The starting design is a 76-residue minibinder of four helices, modelled against a GWxTD domain-containing protein from Candidatus Chrysopegis kryptomonas. Its third helix lies along an aromatic-rich face of the target, its fourth packs alongside, and its first two touch the edges.

Target sequence: MYSKLKGVDAKRRFLGLFWAKRGGVEFRRKYLDRVQQANEKFTTRFAPGWKTDRGRVYIIYGPPDDVERYPYTENMKPYEIWHYYNLQGGVIFVFGDRTGFGSYELLHSTLVGEVKNQDWMYLLMQR

Starting binder: MTLEEAQERFLDALEEGKSAEELYAIKDQLLDVRVEEDGLEGSQIKIELSIALNFGVINAKEAFEELRELFEEASQ

Structure prediction before any mutation:
């Protein structure tokens, strides 16, 4: 049986303990700065940037080292590939706009523990 | 669903070894549960909870024990 958070005070205590375990105020400020940046970069009319998949990856892992953008591929919906050269020896995140409304979703990553779909290109094919 | 039900569902999913995609979906449902304190403070808590739970998803095995312990300590 798990303990449950009740009220704002319990949630604040949880977050205080979480941040303290990870480096305290300086660590928390780093991530909140990234929230601000994600909101500036990835906000859509449907969601603030911090709630988007690109926002999530940006906040957790930081700005990518390199971004490949494919907004106008004839046979594929728009997509981006983010590169992190020093994370686990080099990983990618693939985001695609399957709906066409500017909502890029995380389709695949080579990072251990993240979303996997090796057939991500088929999700982006136009017919 | 209640916040308690959503929290328990997320912890159960971590313990069961659900996929990252499944865990992110459950986390999003947890974050959509109305908090008792709305406004700016409620929004900030929601954002920080999202970050903490996202770290739980990417380290699911290790995160289950840590989050369970932190939830318990924070509830005292």
């Amino acid at each position: 049986m798990y303990s449950k958070l009740k009220g704002v005070d319990a949630k604040r205590r949880f977050l205080g303990l979480f941040w303290a375990k990870r480096g305290g105020v300086e660590f928390r400020r780093k991530y909140l700065d990234r929230v601000q940046q994600a909101n500036e970069k990835f906000t859509t009319r449907f969601a603030p940037g911090w709630k988007t998949d690109r926002g999530r990856v940006y906040i957790i892992y930081g700005p990518p080292d390199d971004v490949e953008r494919y907004p106008y591929t004839e046979n594929m919906k728009p997509y981006e590939i983010w590169h992190y050269y020093n994370l686990q020896g080099g990983v990618i995140f693939v985001f695609g706009d399957r709906t066409g409304f500017g909502s890029y979703e995380l389709l695949h990553s080579t990072l251990v523990g993240e979303v996997k779909n090796q057939d991500w290109m088929y999700l982006l094919m136009q017919r | 669903m209640t916040l308690e039900e959503a929290q328990e569902r997320f912890l159960d999913a971590l313990e069961e070894g659900k996929s990252a995609e499944e865990l992110y979906a459950i986390k999003d449902q947890l974050l959509d549960v109305r908090v008792e304190e709305d406004g700016l403070e409620g929004s900030q808590i929601k954002i920080e909870l999202s970050i903490a739970l996202n770290f739980g998803v990417i380290n699911a095995k290790e995160a289950f024990e840590e989050l369970r312990e932190l939830f318990e300590e924070a509830s005292q």

All structures here are predictions, and each effect on binding is judged from the computed interface, with nothing measured. Every edit is to the binder, and each step starts from the running best.

What happens with Gln7 to Trp, Tyr24 to Asp, Glu48 to Asp and Phe55 to Met? On the target, Gln7 hydrogen-bonds to Leu5's backbone, Tyr24 to Arg56 and Glu114, and Glu48 to Trp19, while Phe55 rests against Phe18, Tyr31 and Ile60. The variant ranks far lower, with no reliable placement. Disturbing so many contacts at once probably explains it.

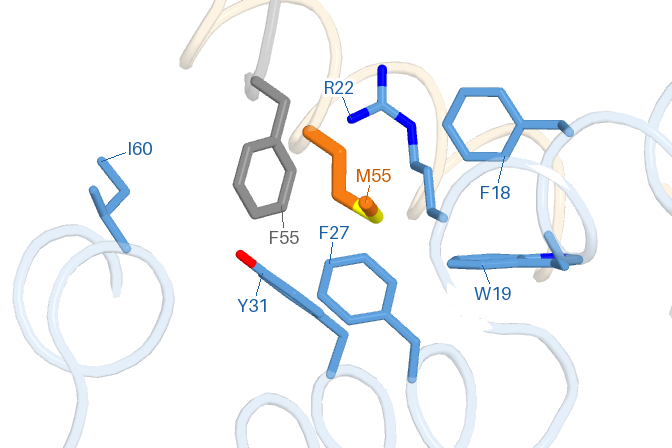
Phe55 to Met near Phe18, Tyr31 and Ile60, with the old side chain gray, the new one orange and target residues blue. Throughout, dashed lines are the polar contacts of just the one model drawn; the text counts only contacts that most of the models share.

How about Leu11 to Met, Glu21 to Asp, Leu49 to Tyr and Glu66 to Arg? In order, the originals touch target Tyr2, graze Val115, cover Phe14, and pair with Lys21 and Arg22. The set is predicted to be very harmful, and the model cannot settle on a pose. Arg66 facing positive charges is one suspect, and crowding by Tyr49 another.

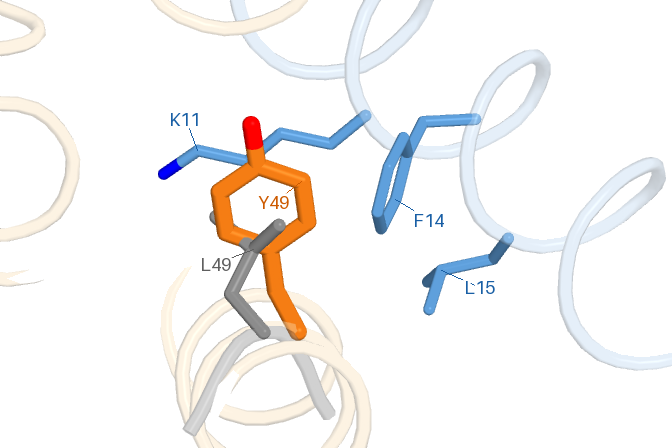
Leu49 to Tyr beside target Lys11, Phe14 and Leu15.

What does Ile51 to Lys do, where the isoleucine nestles among target Trp19, Tyr31 and Ile59? It is predicted to diminish binding sharply, leaving no dependable pose. Burying a charge among hydrophobic side chains is the likely cost.

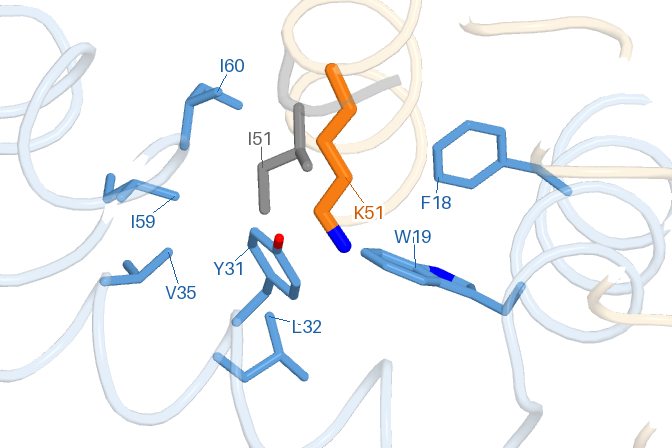
Ile51 to Lys, overlaid on the earlier pose, among target Trp19, Tyr31 and Ile59.

What comes of Gln7 to Lys, Leu14 to Ile, Glu41 to Asp and Leu70 to Met? Gln7 meets target Lys4 and Leu5, binder Leu14 has no steady partner, Glu41 pairs with target Arg12, and Leu70 covers target Phe14 and Phe18. The edits are predicted to be harmless but are not kept. Lys7 loses contact, Asp41 retains the salt bridge, and Met70 trades target Phe18 for Leu17 and Lys21. New contacts elsewhere may offset the losses.

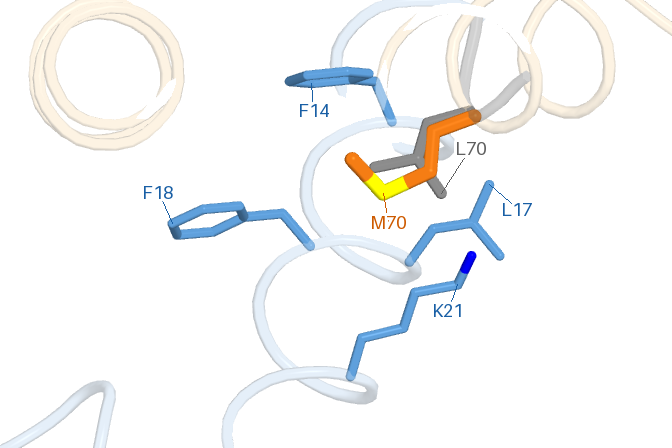
Leu70 to Met beside target Phe14, Leu17, Phe18 and Lys21.

And Glu48 to Lys? The glutamate lies against target Leu15, hydrogen-bonds to Trp19 and forms a salt bridge with Arg28. By the model, this variant is far less likely to bind, and its position is uncertain. Lysine cannot accept that hydrogen bond and probably repels the arginine.

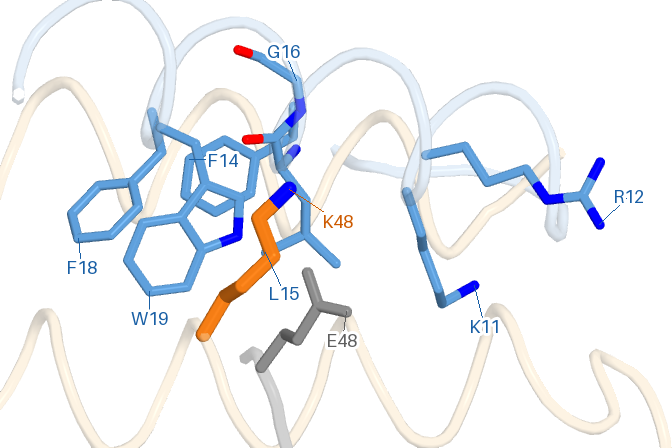
Glu48 to Lys, overlaid on the earlier pose, near target Leu15 and Trp19.

What if Ala63 to Ser accompanies Leu70 to Met? Ala63 has no lasting contact, while Leu70 touches target Phe14 and Phe18. The modelled interface improves, and this becomes the running best. Met70 keeps both rings and adds target Leu17, and binder Gln76 gains a backbone hydrogen bond to target Arg13. Methionine's flexible reach may help, though it brings no net gain with its earlier companions, and neither edit is tested alone.

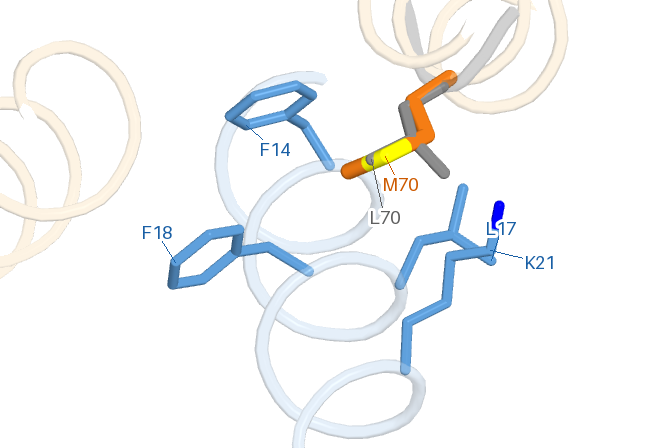
Leu70 to Met with target Phe14, Leu17, Phe18 and Lys21.

How do Arg68 to Ile and Phe71 to Leu fare? In the running best, Arg68 has no steady partner and Phe71 leans on target Phe14. The pair ranks lower, although Ile68 reaches target Tyr2 and Leu71 touches target Ser3, Leu5 and Phe14. These added contacts do not explain the drop, but losing an aromatic pairing might.

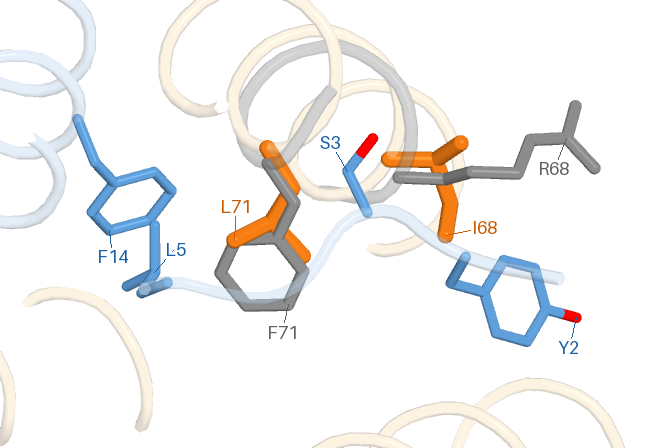
Phe71 to Leu and Arg68 to Ile near target Tyr2, Ser3, Leu5 and Phe14.

What follows from Leu3 to Ile, Leu49 to Phe, Phe55 to Val and Arg68 to Glu? Leu3 and Arg68 hold no steady contact, Leu49 covers target Phe14 and Leu15, and Phe55 meets target Phe18, Tyr31 and Ile60. The modelled interface deteriorates badly, with no trustworthy pose. Valine may leave a hollow where the ring sat, while Phe49 may crowd its neighbours.

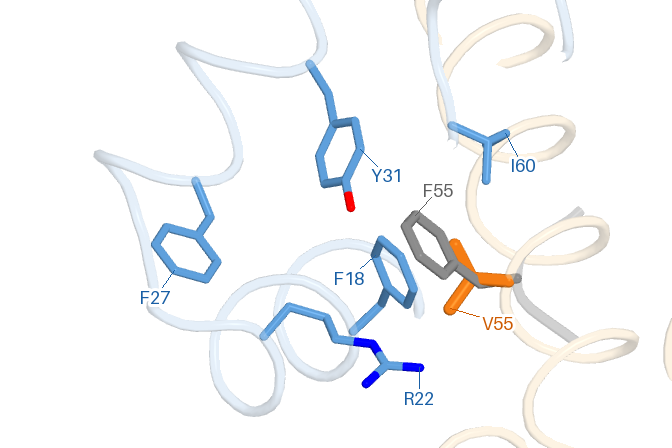
Phe55 to Val among target Phe18, Tyr31 and Ile60.

What about Glu37 to Asp, at a position currently without a regular target partner? The rank is essentially unchanged, and the edit is set aside. Asp37 only brushes target Val8, so shortening this acid probably matters little.

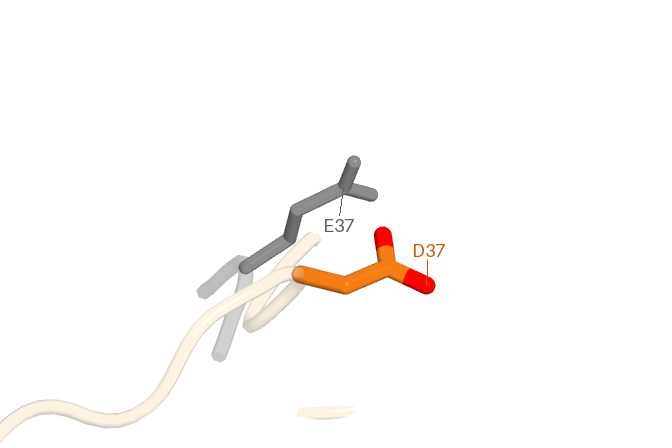
Glu37 to Asp, with no target residue near enough to draw.

What happens when Glu37 to Asp joins Lys46 to Glu, Ile58 to Val and Phe64 to His? Lys46 rests on target Trp50 near the like charge of Lys51, Ile58 touches target Tyr61, and the others lack steady contacts. The combination is predicted to boost binding, and all four edits carry forward. Glu46 stays on target Trp50 and forms a salt bridge with Lys51, Val58 only grazes the target, and Asp37 and His64 stay free. Turning repulsion into attraction is a plausible cause, though no variant isolates it.

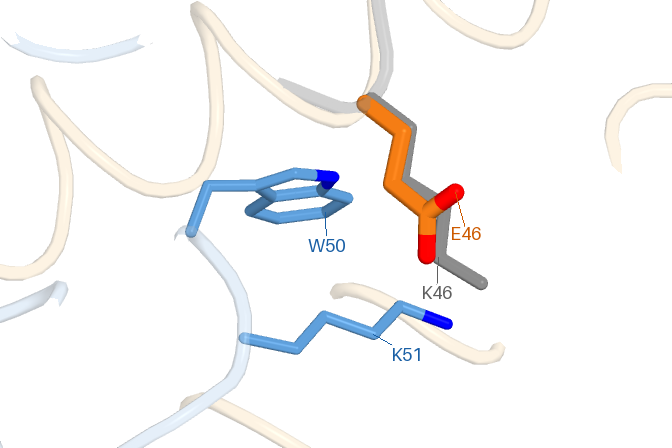
Lys46 to Glu beside target Trp50 and Lys51.

How does Glu41 to Ala fare, when this loop glutamate now has no steady partner? It is predicted to be harmless, and the running best stands. Ala41 just skims target Arg12, suggesting that the acid contributes little.

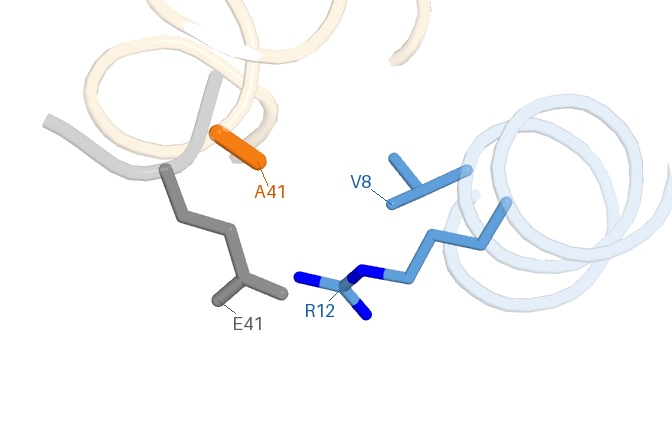
Glu41 to Ala near target Val8 and Arg12.

What of Ala52 to His, Phe55 to Trp, Leu67 to Asn and Gln76 to Asn? Ala52 faces target Phe14 and Phe18, Phe55 meets target Phe18, Tyr31 and Ile60, Leu67 touches target Phe14, and Gln76 grazes target Arg13. This design ranks much lower. His52 retains both rings, Trp55 leaves target Ile60 for Arg22 and Phe27, and neither asparagine holds a contact. Added bulk and lost hydrophobic cover may together spoil the fit.

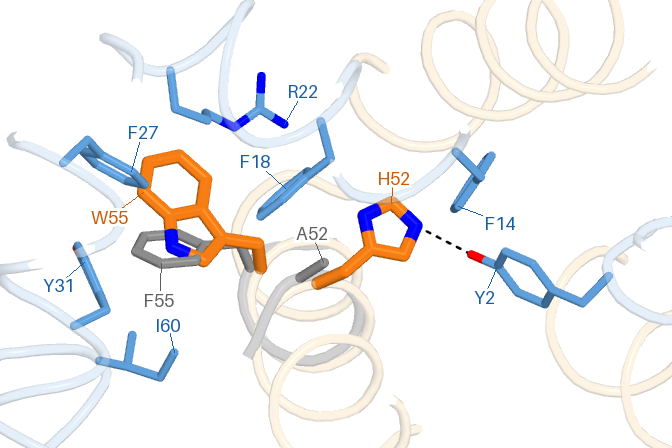
Phe55 to Trp and Ala52 to His among target Phe14, Phe18, Phe27 and Tyr31.

And Leu49 to Met, where the leucine lies against target Lys11, Phe14 and Leu15? Predicted binding holds steady, and the edit is not kept. Methionine touches the same residues, so a similarly sized hydrophobic chain seems to serve equally well.

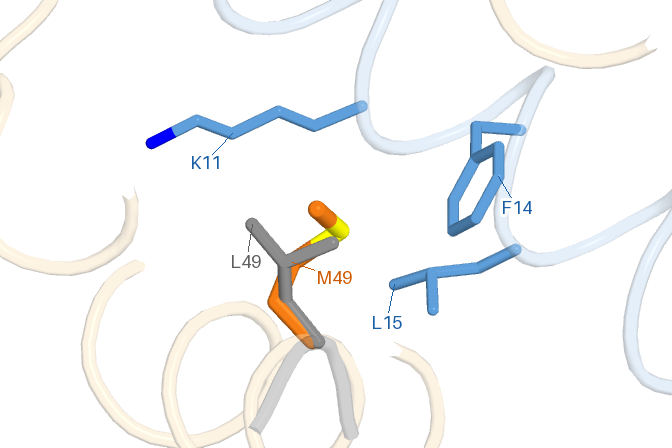
Leu49 to Met beside target Lys11, Phe14 and Leu15.

What results from Leu49 to Glu, Ala52 to Trp, Met70 to Tyr and Phe71 to Glu? All four originals touch target Phe14. The modelled interface deteriorates severely, and the binder shifts. Glu49 pairs with target Lys11 and Trp52 spreads to target Tyr2 and Leu5, but Tyr70, Glu71 and nearby binder residues lose contact. Charge and bulk around the hydrophobic patch probably dislodge the fourth helix.

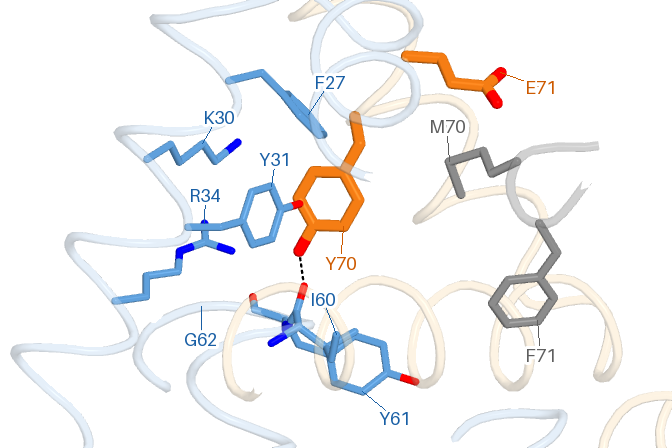
Met70 to Tyr and Phe71 to Glu, with the old binder overlaid on the new pose, near target Phe27, Tyr31 and Tyr61.

What does Asn54 to Tyr bring, where the asparagine sits against target Arg56 and Ile60? The edit is predicted to be very harmful, and no convincing complex emerges. The space is probably too tight for a ring.

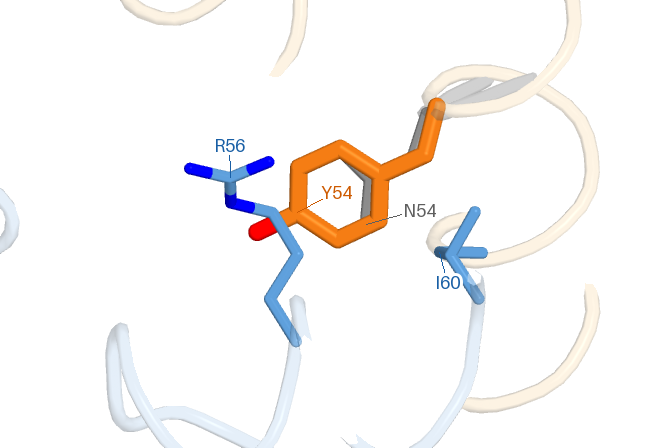
Asn54 to Tyr beside target Arg56 and Ile60.

How about Tyr24 to Glu? The tyrosine hydrogen-bonds to target Arg56 and Glu114, and lies against both and Val115. The model finds this variant far less likely to bind and cannot place it reliably. Glutamate could pair with the arginine, but presumably forfeits the ring's packing and repels target Glu114.

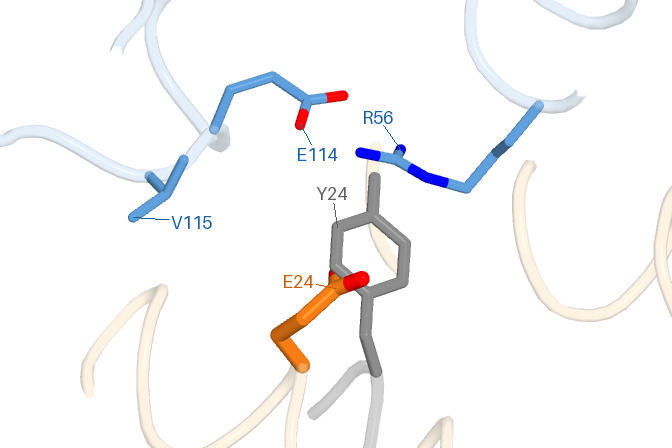
Tyr24 to Glu near target Arg56, Glu114 and Val115.

What happens with Arg34 to Met, where the arginine makes no steady target contact? The edit is predicted to be helpful and enters the running best. Met34 settles against target Leu5 and Lys11, and the binder's first helix gains contacts with target Tyr2, Lys4 and Leu5. An uncharged, hydrophobic chain likely suits this leucine and lysine surface better than another positive charge.

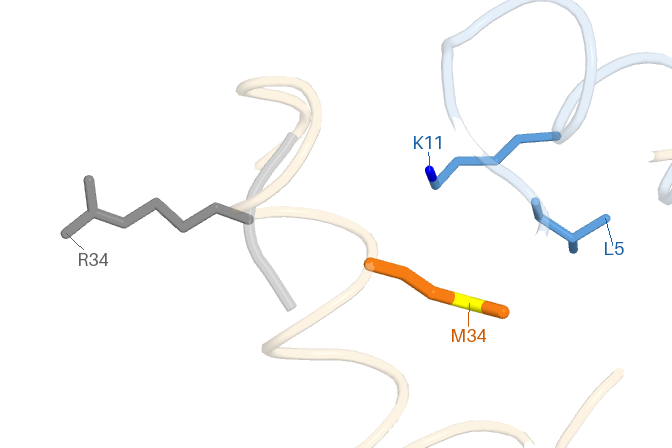
Arg34 to Met, with the old binder overlaid on the new pose, beside target Leu5 and Lys11.

What comes of Asp38 to Glu with Glu72 to Trp? Asp38 hydrogen-bonds to the backbone of target Gly7 and Val8 and pairs with Lys11, while Glu72 touches target Ser3. The variant ranks about level and is not kept. Glu38 stays in contact but loses those polar bonds, while Trp72 spreads over target Met1, Tyr2 and Ser3, perhaps compensating.

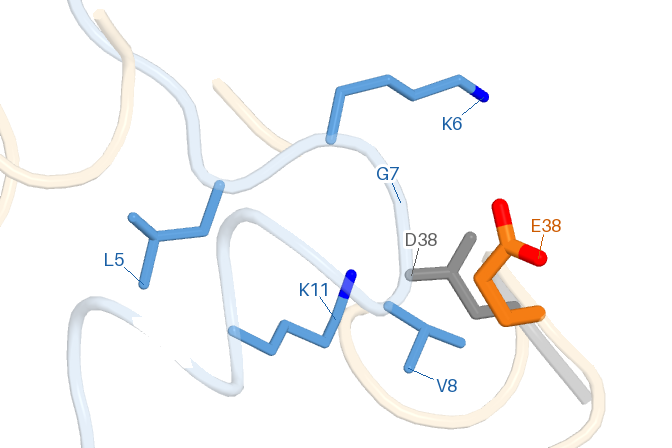
Asp38 to Glu near target Gly7, Val8 and Lys11.

The best design overall ranks far higher than the start and has a confidently predicted interface. It carries Arg34 to Met, Glu37 to Asp, Lys46 to Glu, Ile58 to Val, Ala63 to Ser, Phe64 to His and Leu70 to Met.

Final binder: MTLEEAQERFLDALEEGKSAEELYAIKDQLLDVMVEDDGLEGSQIEIELSIALNFGVVNAKESHEELREMFEEASQ

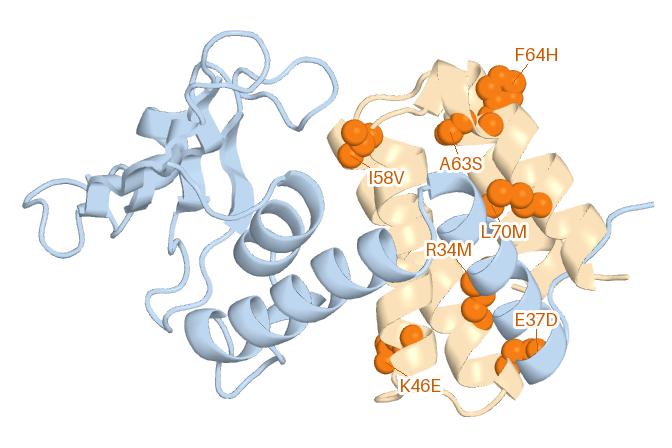
The final complex, with the target pale blue, the binder pale orange and side chains that differ from the start as orange spheres.

The predictions favor a closely fitted hydrophobic centre on this target. Single edits support a nonpolar residue like Ile51, leucine or methionine at binder position 49, and a compact residue like Asn54. Combined edits suggest, less firmly, keeping the binder's Ala52 small, Phe55 and Phe71 as phenylalanines, and Leu67 and Met70 hydrophobic, all around target Phe14 and Phe18.

Around that centre, the model favors Tyr24 bridging target Arg56 and Glu114, Glu48 engaging target Trp19 and Arg28, Met34 against target Leu5 and Lys11, and probably Glu46 opposite target Lys51. Binder positions 37 and 41 tolerate the edits tried. What the predictions disfavor is charge in the hydrophobic centre, large rings in snug spaces, and like charges facing each other.